Designing an antibody against a Blastocystis HIT domain protein

The target is a HIT domain-containing protein from Blastocystis sp. subtype 1: MMHPGCAVRAMATGESTLFEKIANKSIPSKLLFEDDVCCAFYDVHPCAPVHFLVVPKKCENLTQLRYMRDDQEALVGHLMHVASKLAIREGLGDGYRIVVNDGKDALQSVFHLHIHVIGGKKCGWPPI

The starting antibody Fv, numbered sequentially along VH and along VL, is: VH: EVQLVESGGGLVKPGGSLRLSCAASGYTISSYELHWVRQAPGKGLEWIGYILPSSGNTHYNEKFKTRFTISVDKAKNSAYLQMNSLRAEDTAVYYCTRFDSVSLWLAYWGQGTLVTVSS VL: DIQMTQSPSSLSASVGDRVTITCRASEDTYFTLAWYQQKPGKVPKLLIYDADNLQTGVPSRFSGTGSGTDYTLTISSLQPEDVATYFCQQDTKRTYTFGQGTKLEIK

Computed backbone of the complex, before any changes:
């Protein structure tokens, strides 16, 4: 039985993730934003009037937030900055929610870090 | 060093068409969104639209949406502004501009190219 | 569309003066406002981003402040090379609107 970290690495090193394929244009998508390290695109199953993802172009073993290396802190900070700027660009100035799902109980299904930005309606509390 | 160079401006009659070019150097054009902005003589700046060159997604100021089209040729590292049904009020210097990844605002500007629409 | 109105449309000031230029938006821009400088015969140059962040290479005499609909660009001690037209720009709801400009002259 593989160590959980080993399984994550084997998956990341074995093939491109869905989001890497979107970033390198192997899968057609309507990008919302792109720079040299990240891109953003709308979720195919939106849960709110505005729902998009911000992802690094290359996974580089960042399959879940828990595996962030010290040398990836600047990248993740940039993703959050882009998420906040795009939220305003998308008309979410009155508020939005950012979600990062990590692991089984969070129902993570793509093992490539992705930041959800969700808004365009009044959000509920508690968050689940 | 990032540079943007516009070309293709000139004199055109009302109702005519013109295609402006924006040659990028010092970076890969497909990596960043690229905007077009114009400035009529003695007037202020007016945003036209942008393109995400990798996907071809565009977004326009509604004023120009029916007459102007932004496109890219990744192989030539260049963007284009196709202008149709030109009017005298379209006389302006046209700039291509790219945002800076730190500020996320328009920090890189070309020198501009003059379009004159007159009989 | 969000309309951006700058005040004053033009002004003259002496070297060393404190200069203020205002930008009023027709609705909240949530701090997503930039200031540009355009010297005569030159292209626009980004000065301030997100209301109060100084762009790299811009002299510290330039500063920005504001929130909501009201934003201000300040030059703490005017220099001869600051002769230019200044523009604000907002970036909300994909309506990327510039103000009409403020022309600044020396004297």
């Amino acid at each position: 039985m593989m160590h959980p970290g080993c399984a994550v690495r084997a998956m990341a090193t074995g093939e491109s993730t869905l989001f890497e394929k979107i970033a390198n244009k192997s899968i057609p998508s309507k990008l919302l934003f792109e720079d040299d390290v990240c891109c953003a695109f709308y979720d195919v199953h939106p849960c709110a009037p505005v729902h998009f993802l911000v992802v690094p172009k290359k996974c580089e073993n960042l399959t879940q937030l828990r595996y962030m290396r010290d040398d990836q802190e600047a990248l993740v900070g940039h993703l959050m900055h882009v998420a906040s700027k795009l939220a305003i660009r998308e008309g979410l100035g009155d508020g939005y929610r950012i979600v990062v799902n990590d692991g089984k109980d969070a129902l993570q299904s793509v093992f490539h870090l992705h930041i959800h930005v969700i808004g365009g309606k009044k959000c509920g509390w508690p968050p689940i | 060093e990032v540079q943007l160079v516009e070309s293709g401006g000139g004199l055109v009659k009302p109702g005519g068409s013109l295609r402006l070019s924006c040659a990028a150097s010092g970076y890969t054009i497909s990596s960043y969104e690229l905007h077009w902005v114009r400035q009529a003589p003695g007037k202020g700046l007016e945003w036209i639209g942008y393109i995400l060159p990798s996907s071809g997604n565009t977004h326009y100021n509604e004023k120009f949406k029916t007459r102007f089209t932004i496109s890219v040729d990744k192989a030539k590292n260049s963007a284009y502004l196709q202008m149709n049904s030109l009017r005298a009020e379209d006389t302006a210097v046209y700039y291509c501009t790219r945002f800076d990844s730190v500020s996320l605002w328009l920090a890189y500007w070309g020198q501009g190219t003059l379009v004159t629409v007159s009989s | 569309d969000i309309q951006m109105t700058q005040s004053p449309s033009s002004l003259s000031a002496s070297v060393g003066d404190r200069v203020t230029i205002t930008c009023r938006a027709s609705e909240d821009t949530y701090f997503t406002l930039a200031w540009y400088q355009q010297k005569p015969g030159k292209v626009p140059k980004l000065l301030i981003y997100d209301a109060d962040n100084l762009q790299t290479g811009v002299p510290s005499r330039f500063s920005g402040t504001g929130s909501g609909t009201d934003y201000t660009l300040t030059i703490s001690s005017l220099q001869p090379e600051d002769v230019a037209t200044y523009f604000c720009q907002q970036d909300t709801k994909r309506t990327y609107t510039f103000g009409q400009g403020t022309k600044l002259e020396i004297k």

All structures and binding effects here are computed rather than measured, and may be mistaken.

What do VH Y32R and VH S55R do to the starting design? VH Tyr32 rests against target Asp35 and Asp36, hydrogen bonding to the latter, while VH Ser55 touches target Leu31.

Result: Predicted binding is about the same, and the start remains the incumbent. VH Arg32 forms a salt bridge with target Asp36 but gives up the ring's packing. VH Arg55 hydrogen bonds to the target backbone but approaches the positive target Lys25. Gains and costs may cancel.

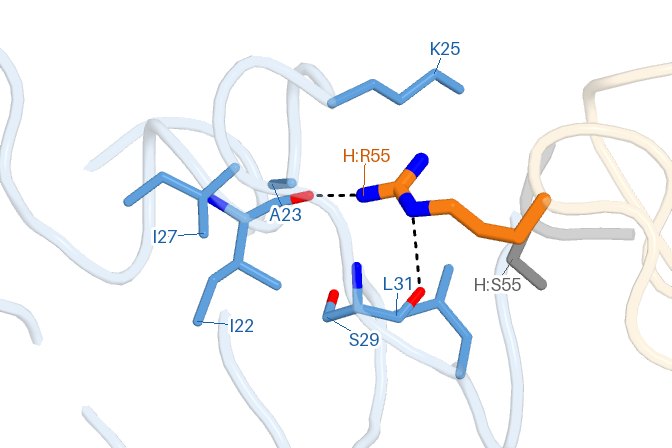
VH S55R near target Ile22, Lys25, Ser29 and Leu31, with the old side chain gray, the new one orange and target residues blue. Each close-up shows one of several predicted models, with close polar atoms joined by dashes; the discussion ignores those that don't recur across predictions.

What about two lysines, VH S31K and VL Y30K? VH Ser31 touches target Asp36 and shares a backbone hydrogen bond with target Asp35. VL Tyr30 lies against target Ile88 and Gly93 and hydrogen bonds to target Asp94.

Result: The predicted loss is large. VH Lys31 loses contact with target Asp36, while VL Lys30 keeps its neighbors and makes a salt bridge with target Asp94. A flexible lysine may cover this patch less well than a ring, though either replacement could be responsible.

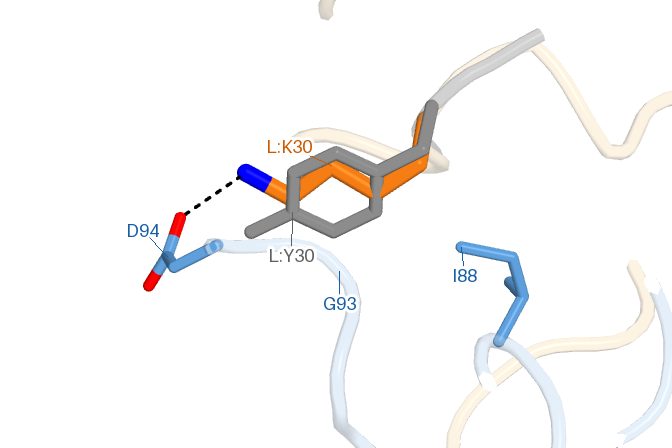
VL Y30K with target Ile88, Gly93 and Asp94.

How do the hydrophobic replacements VH E33W and VL K93L fare? VH Glu33 forms a salt bridge with target Arg89, and VL Lys93 makes backbone hydrogen bonds to target Ile88 and Arg89.

Result: This design is far inferior by the score. The model cannot place it reliably, so its contacts are unknown. Bulky tryptophan may crowd the interface, but that is conjecture.

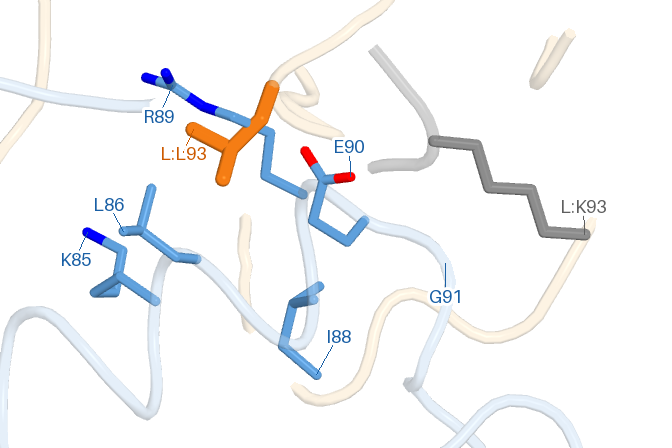
VL K93L laid onto the earlier design's pose, near target Ile88, Arg89 and Glu90.

What follows from VH E33D, L52M and S54G? VH Glu33 pairs with target Arg89, VH Leu52 covers target Leu31, Leu32 and Phe33, and VH Ser54 touches target Lys25 and hydrogen bonds to target Glu34.

Result: The combination is predicted to impair binding. The salt bridge and hydrogen bond disappear, and VH Met52 misses target Phe33. Contact thins at all three positions, so none can be singled out.

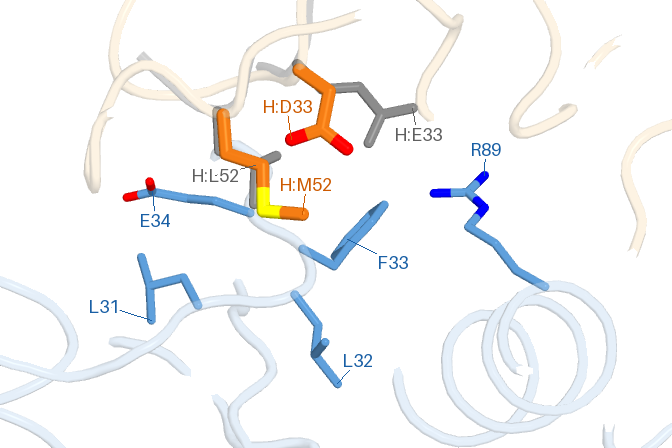
VH L52M and E33D with target Leu31 to Glu34 and Arg89.

What happens with VH L52I and N57D, both in CDR-H2? VH Leu52 sits where a target loop enters a strand, at Leu31 to Phe33. VH Asn57 touches target Lys30 and hydrogen bonds to the backbone of target Leu31.

Result: Predicted binding is stronger, making this the incumbent. VH Ile52 extends its contact to target Glu34, and VH Asp57 keeps the old contacts while adding a salt bridge to target Lys25. VH Ser31, Glu33 and Tyr50 also gain hydrogen bonds to the target backbone. A closer fit along the strand and an acid beside the lysines may both help.

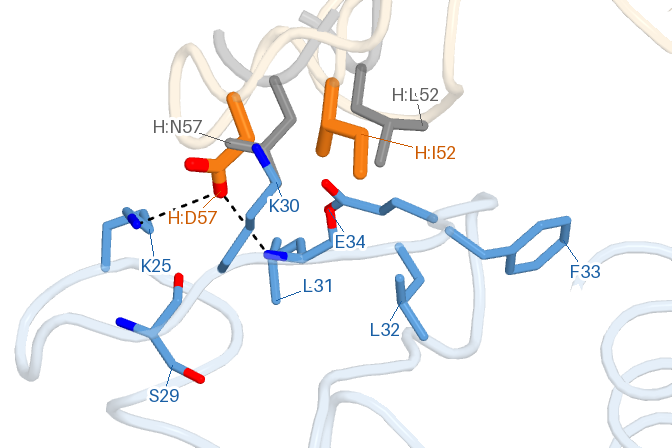
VH L52I and N57D with target Lys25 and Ser29 to Glu34.

How do VH I52L and VL R94K compare with this incumbent? VH Ile52 spans target Leu31 to Glu34. VL Arg94 has a salt bridge with target Glu90 and a backbone hydrogen bond with target Arg89.

Result: The design is expected to be a weaker binder. VL Lys94 preserves both interactions, but VH Leu52 no longer reaches target Glu34, and VH Tyr50 and His59 lose hydrogen bonds to the target backbone. This suggests that isoleucine, branching nearer its backbone, seats CDR-H2 better.

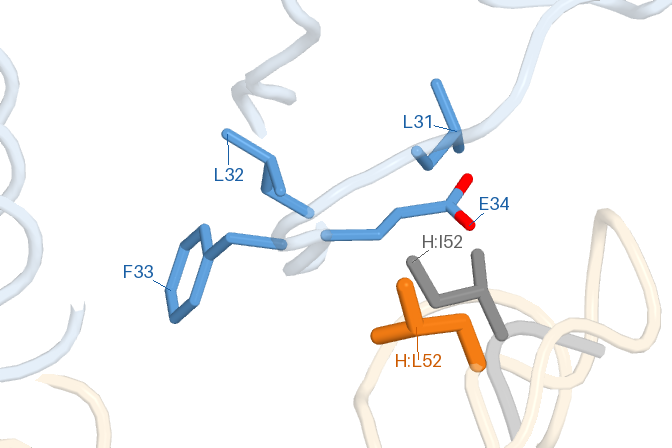
VH I52L with target Leu31 to Glu34.

What is the effect of VH Y50Q, VH S55I and VL Y30I? VH Tyr50 hydrogen bonds to target Arg89 and the backbone of target Leu32, and VH Ser55 touches target Lys25 and Leu31. VL Tyr30 still meets target Ile88, Gly93 and Asp94.

Result: Predicted binding is much weaker. VH Ile55 adds contact with target Lys30, but all the hydrogen bonds of the two tyrosines vanish, and VH Gln50 only grazes target Arg89. Losing rings that both fill space and carry a hydroxyl plausibly explains the drop.

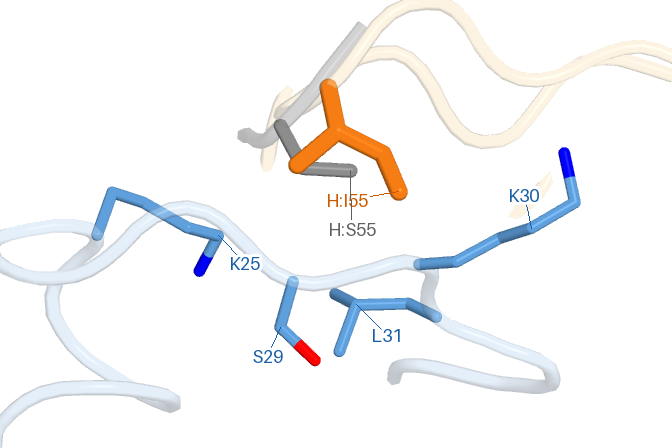
VH S55I with target Lys25, Ser29, Lys30 and Leu31.

What comes of VH S30K, VL T32Q and VL D91V? VH Ser30 hardly reaches target Glu34 and Lys57. VL Thr32 touches target Ile88, and VL Asp91 forms a salt bridge with target Arg89, both on a target helix.

Result: A predicted gain makes this the incumbent. VH Lys30 stays peripheral, VL Gln32 adds contact with target Lys85, and VL Val91 lies against target Arg89. That arginine has other polar partners, so a nonpolar neighbor may serve it better than another acid, which is costly to strip of water. The three effects are not separated.

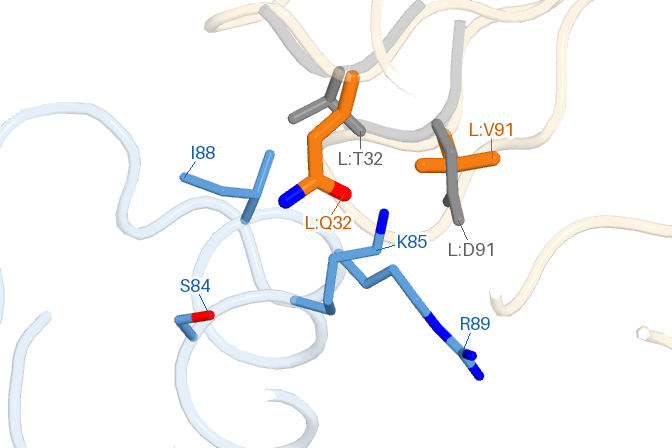
VL T32Q and D91V with target Ser84, Lys85, Ile88 and Arg89.

What if two of those positions take serine, through VH K30S and VL Q32S? VH Lys30 only skims target Glu34 and Lys57, whereas VL Gln32 rests on target Lys85 and Ile88.

Result: The pair is predicted to improve binding and becomes the incumbent. Neither serine touches much, although VH Tyr50 now packs against target Leu32. The contacts do not readily explain the gain. With VH Lys30 and VL Gln32 both dispensable, VL Val91 looks the likelier source of the previous one.

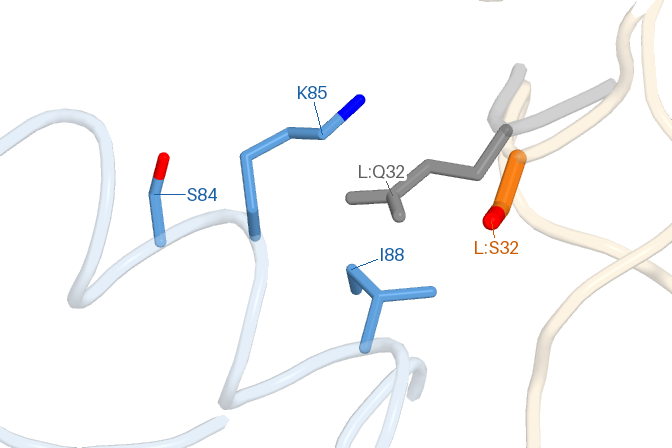
VL Q32S with target Ser84, Lys85 and Ile88.

Where do VH S31N, VH Y50F and VL R94H lead? VH Ser31 contacts target Asp36 and Lys57. VH Tyr50 hydrogen bonds to target Leu32 and Arg89, and VL Arg94 pairs with target Glu90.

Result: The design is inferior by the score. VH Asn31 exchanges a hydrogen bond to target Lys57 for one to target Asp35. VH Phe50, lacking a hydroxyl, loses both hydrogen bonds, and VL His94 reduces a salt bridge to a hydrogen bond. Weakened polar contacts at the last two positions are a plausible cause.

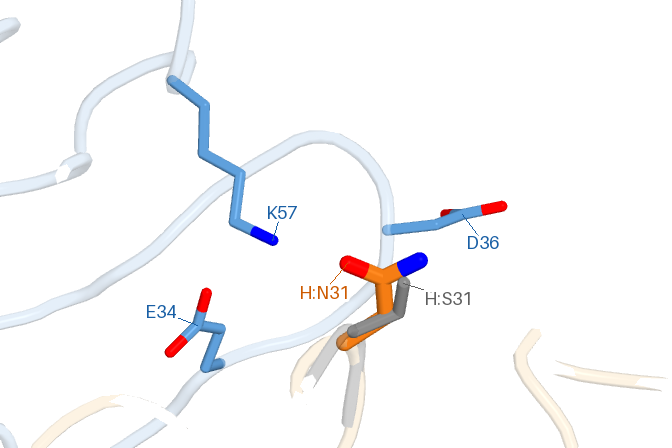
VH S31N with target Glu34, Asp36 and Lys57.

What do the basic replacements VH S30R and S101K bring? VH Ser30 scarcely meets target Glu34 and Lys57, and VH Ser101, in CDR-H3, just brushes target His78.

Result: Predicted binding is essentially unchanged, so the incumbent stays. VH Arg30 adds no real contact. VH Lys101 packs against target His78 and forms a salt bridge with target Asp36, which may only repay the cost of immobilizing a long side chain.

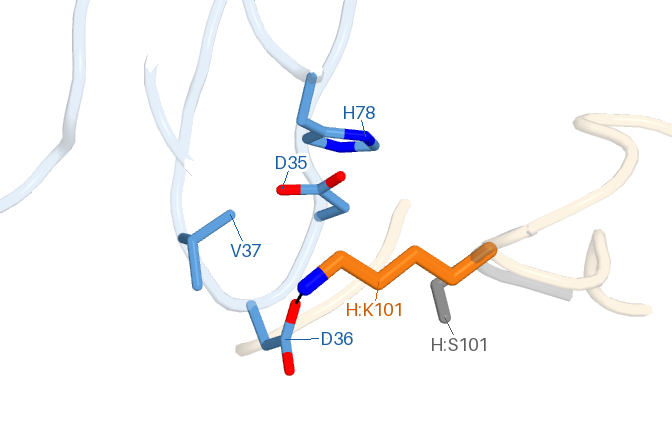
VH S101K with target Asp35, Asp36, Val37 and His78.

How does VH E33N perform alongside VL R94K? VH Glu33 has a backbone hydrogen bond with target Glu34 and a salt bridge with target Arg89. VL Arg94 pairs with target Glu90.

Result: The design is about level by the score and is not adopted. VL Lys94 keeps its salt bridge. VH Asn33 loses its own but adds a hydrogen bond to the backbone of target Glu34, which may compensate. The tolerance of lysine here casts more suspicion on VH I52L in their earlier pairing.

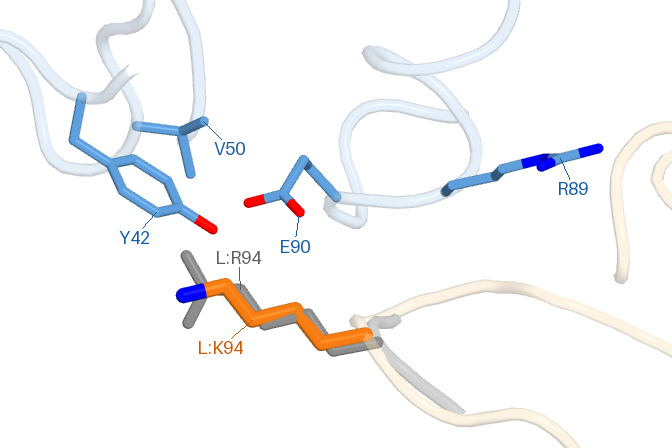
VL R94K with target Tyr42, Val50, Arg89 and Glu90.

What do VH I52L, VH S55A and VL V91H do together? VH Ile52 touches target Leu31, Phe33 and Glu34, VH Ser55 touches target Ala23, and VL Val91 sits against target Arg89.

Result: This is expected to be a much weaker binder. VH Leu52 again misses target Glu34, while VH Ala55 and VL His91 make only glancing contact. VH Ser31 and Glu33 also lose backbone hydrogen bonds, suggesting a poorer fit along the strand, though the blame cannot be divided.

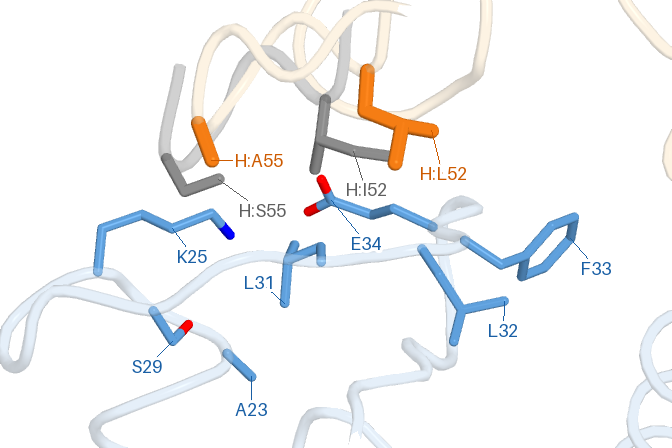
VH I52L and S55A with target Ala23, Lys25 and Leu31 to Glu34.

What about shortening two side chains with VH E33D and L104V? VH Glu33 links target Glu34 and Arg89, and VH Leu104 packs against target Phe33, Val82 and Lys85.

Result: There is no clear predicted gain or loss, and the incumbent stands. Like asparagine, VH Asp33 trades the salt bridge for a hydrogen bond to the backbone of target Glu34. VH Val104 loses target Val82 but gains a backbone hydrogen bond to target Arg89. These exchanges appear to balance.

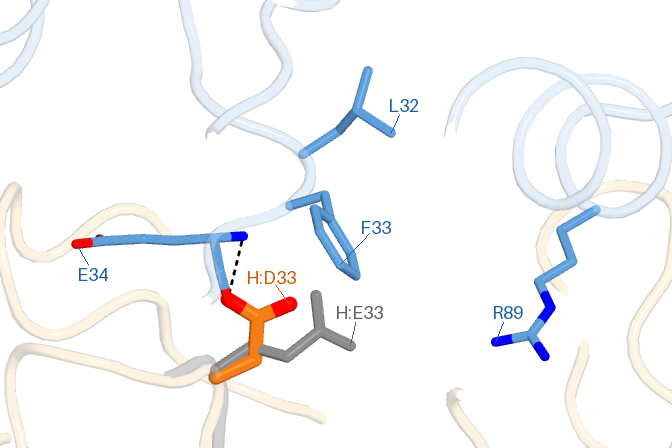
VH E33D with target Leu32, Phe33, Glu34 and Arg89.

The best design carries VH L52I, VH N57D, VL T32S and VL D91V. It is far superior to the start by the score, and its interface is modelled with confidence: VH: EVQLVESGGGLVKPGGSLRLSCAASGYTISSYELHWVRQAPGKGLEWIGYIIPSSGDTHYNEKFKTRFTISVDKAKNSAYLQMNSLRAEDTAVYYCTRFDSVSLWLAYWGQGTLVTVSS VL: DIQMTQSPSSLSASVGDRVTITCRASEDTYFSLAWYQQKPGKVPKLLIYDADNLQTGVPSRFSGTGSGTDYTLTISSLQPEDVATYFCQQVTKRTYTFGQGTKLEIK

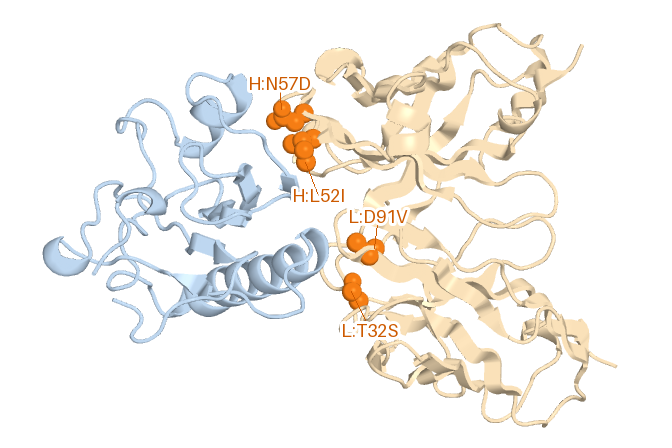
The whole final complex, with the target pale blue, the binder pale orange and side chains that differ from the start as orange spheres.

The predictions favor a binder that grips both the target's Leu31 to Asp36 stretch and its helix around Lys85 to Glu90. Along the first, they favor isoleucine at VH 52, aspartate at VH 57 facing target Lys25, and tyrosine at VH 50 linking target Leu32 to Arg89. VH 33 accepts glutamate, aspartate or asparagine in the improved design, each bonded to the backbone of target Glu34.

At the helix, they favor valine at VL 91 against target Arg89, a small serine at VL 32, tyrosine at VL 30 over target Ile88, and arginine or lysine at VL 94 for target Glu90. Leucine or valine at VH 104 packs between strand and helix.

The predictions discourage replacing the tyrosines at VH 50 and VL 30, returning to leucine at VH 52, or putting large rings at VH 33 and VL 91, although each was tried only alongside other replacements. Added lysines and arginines offer no consistent predicted benefit, even when they form new salt bridges.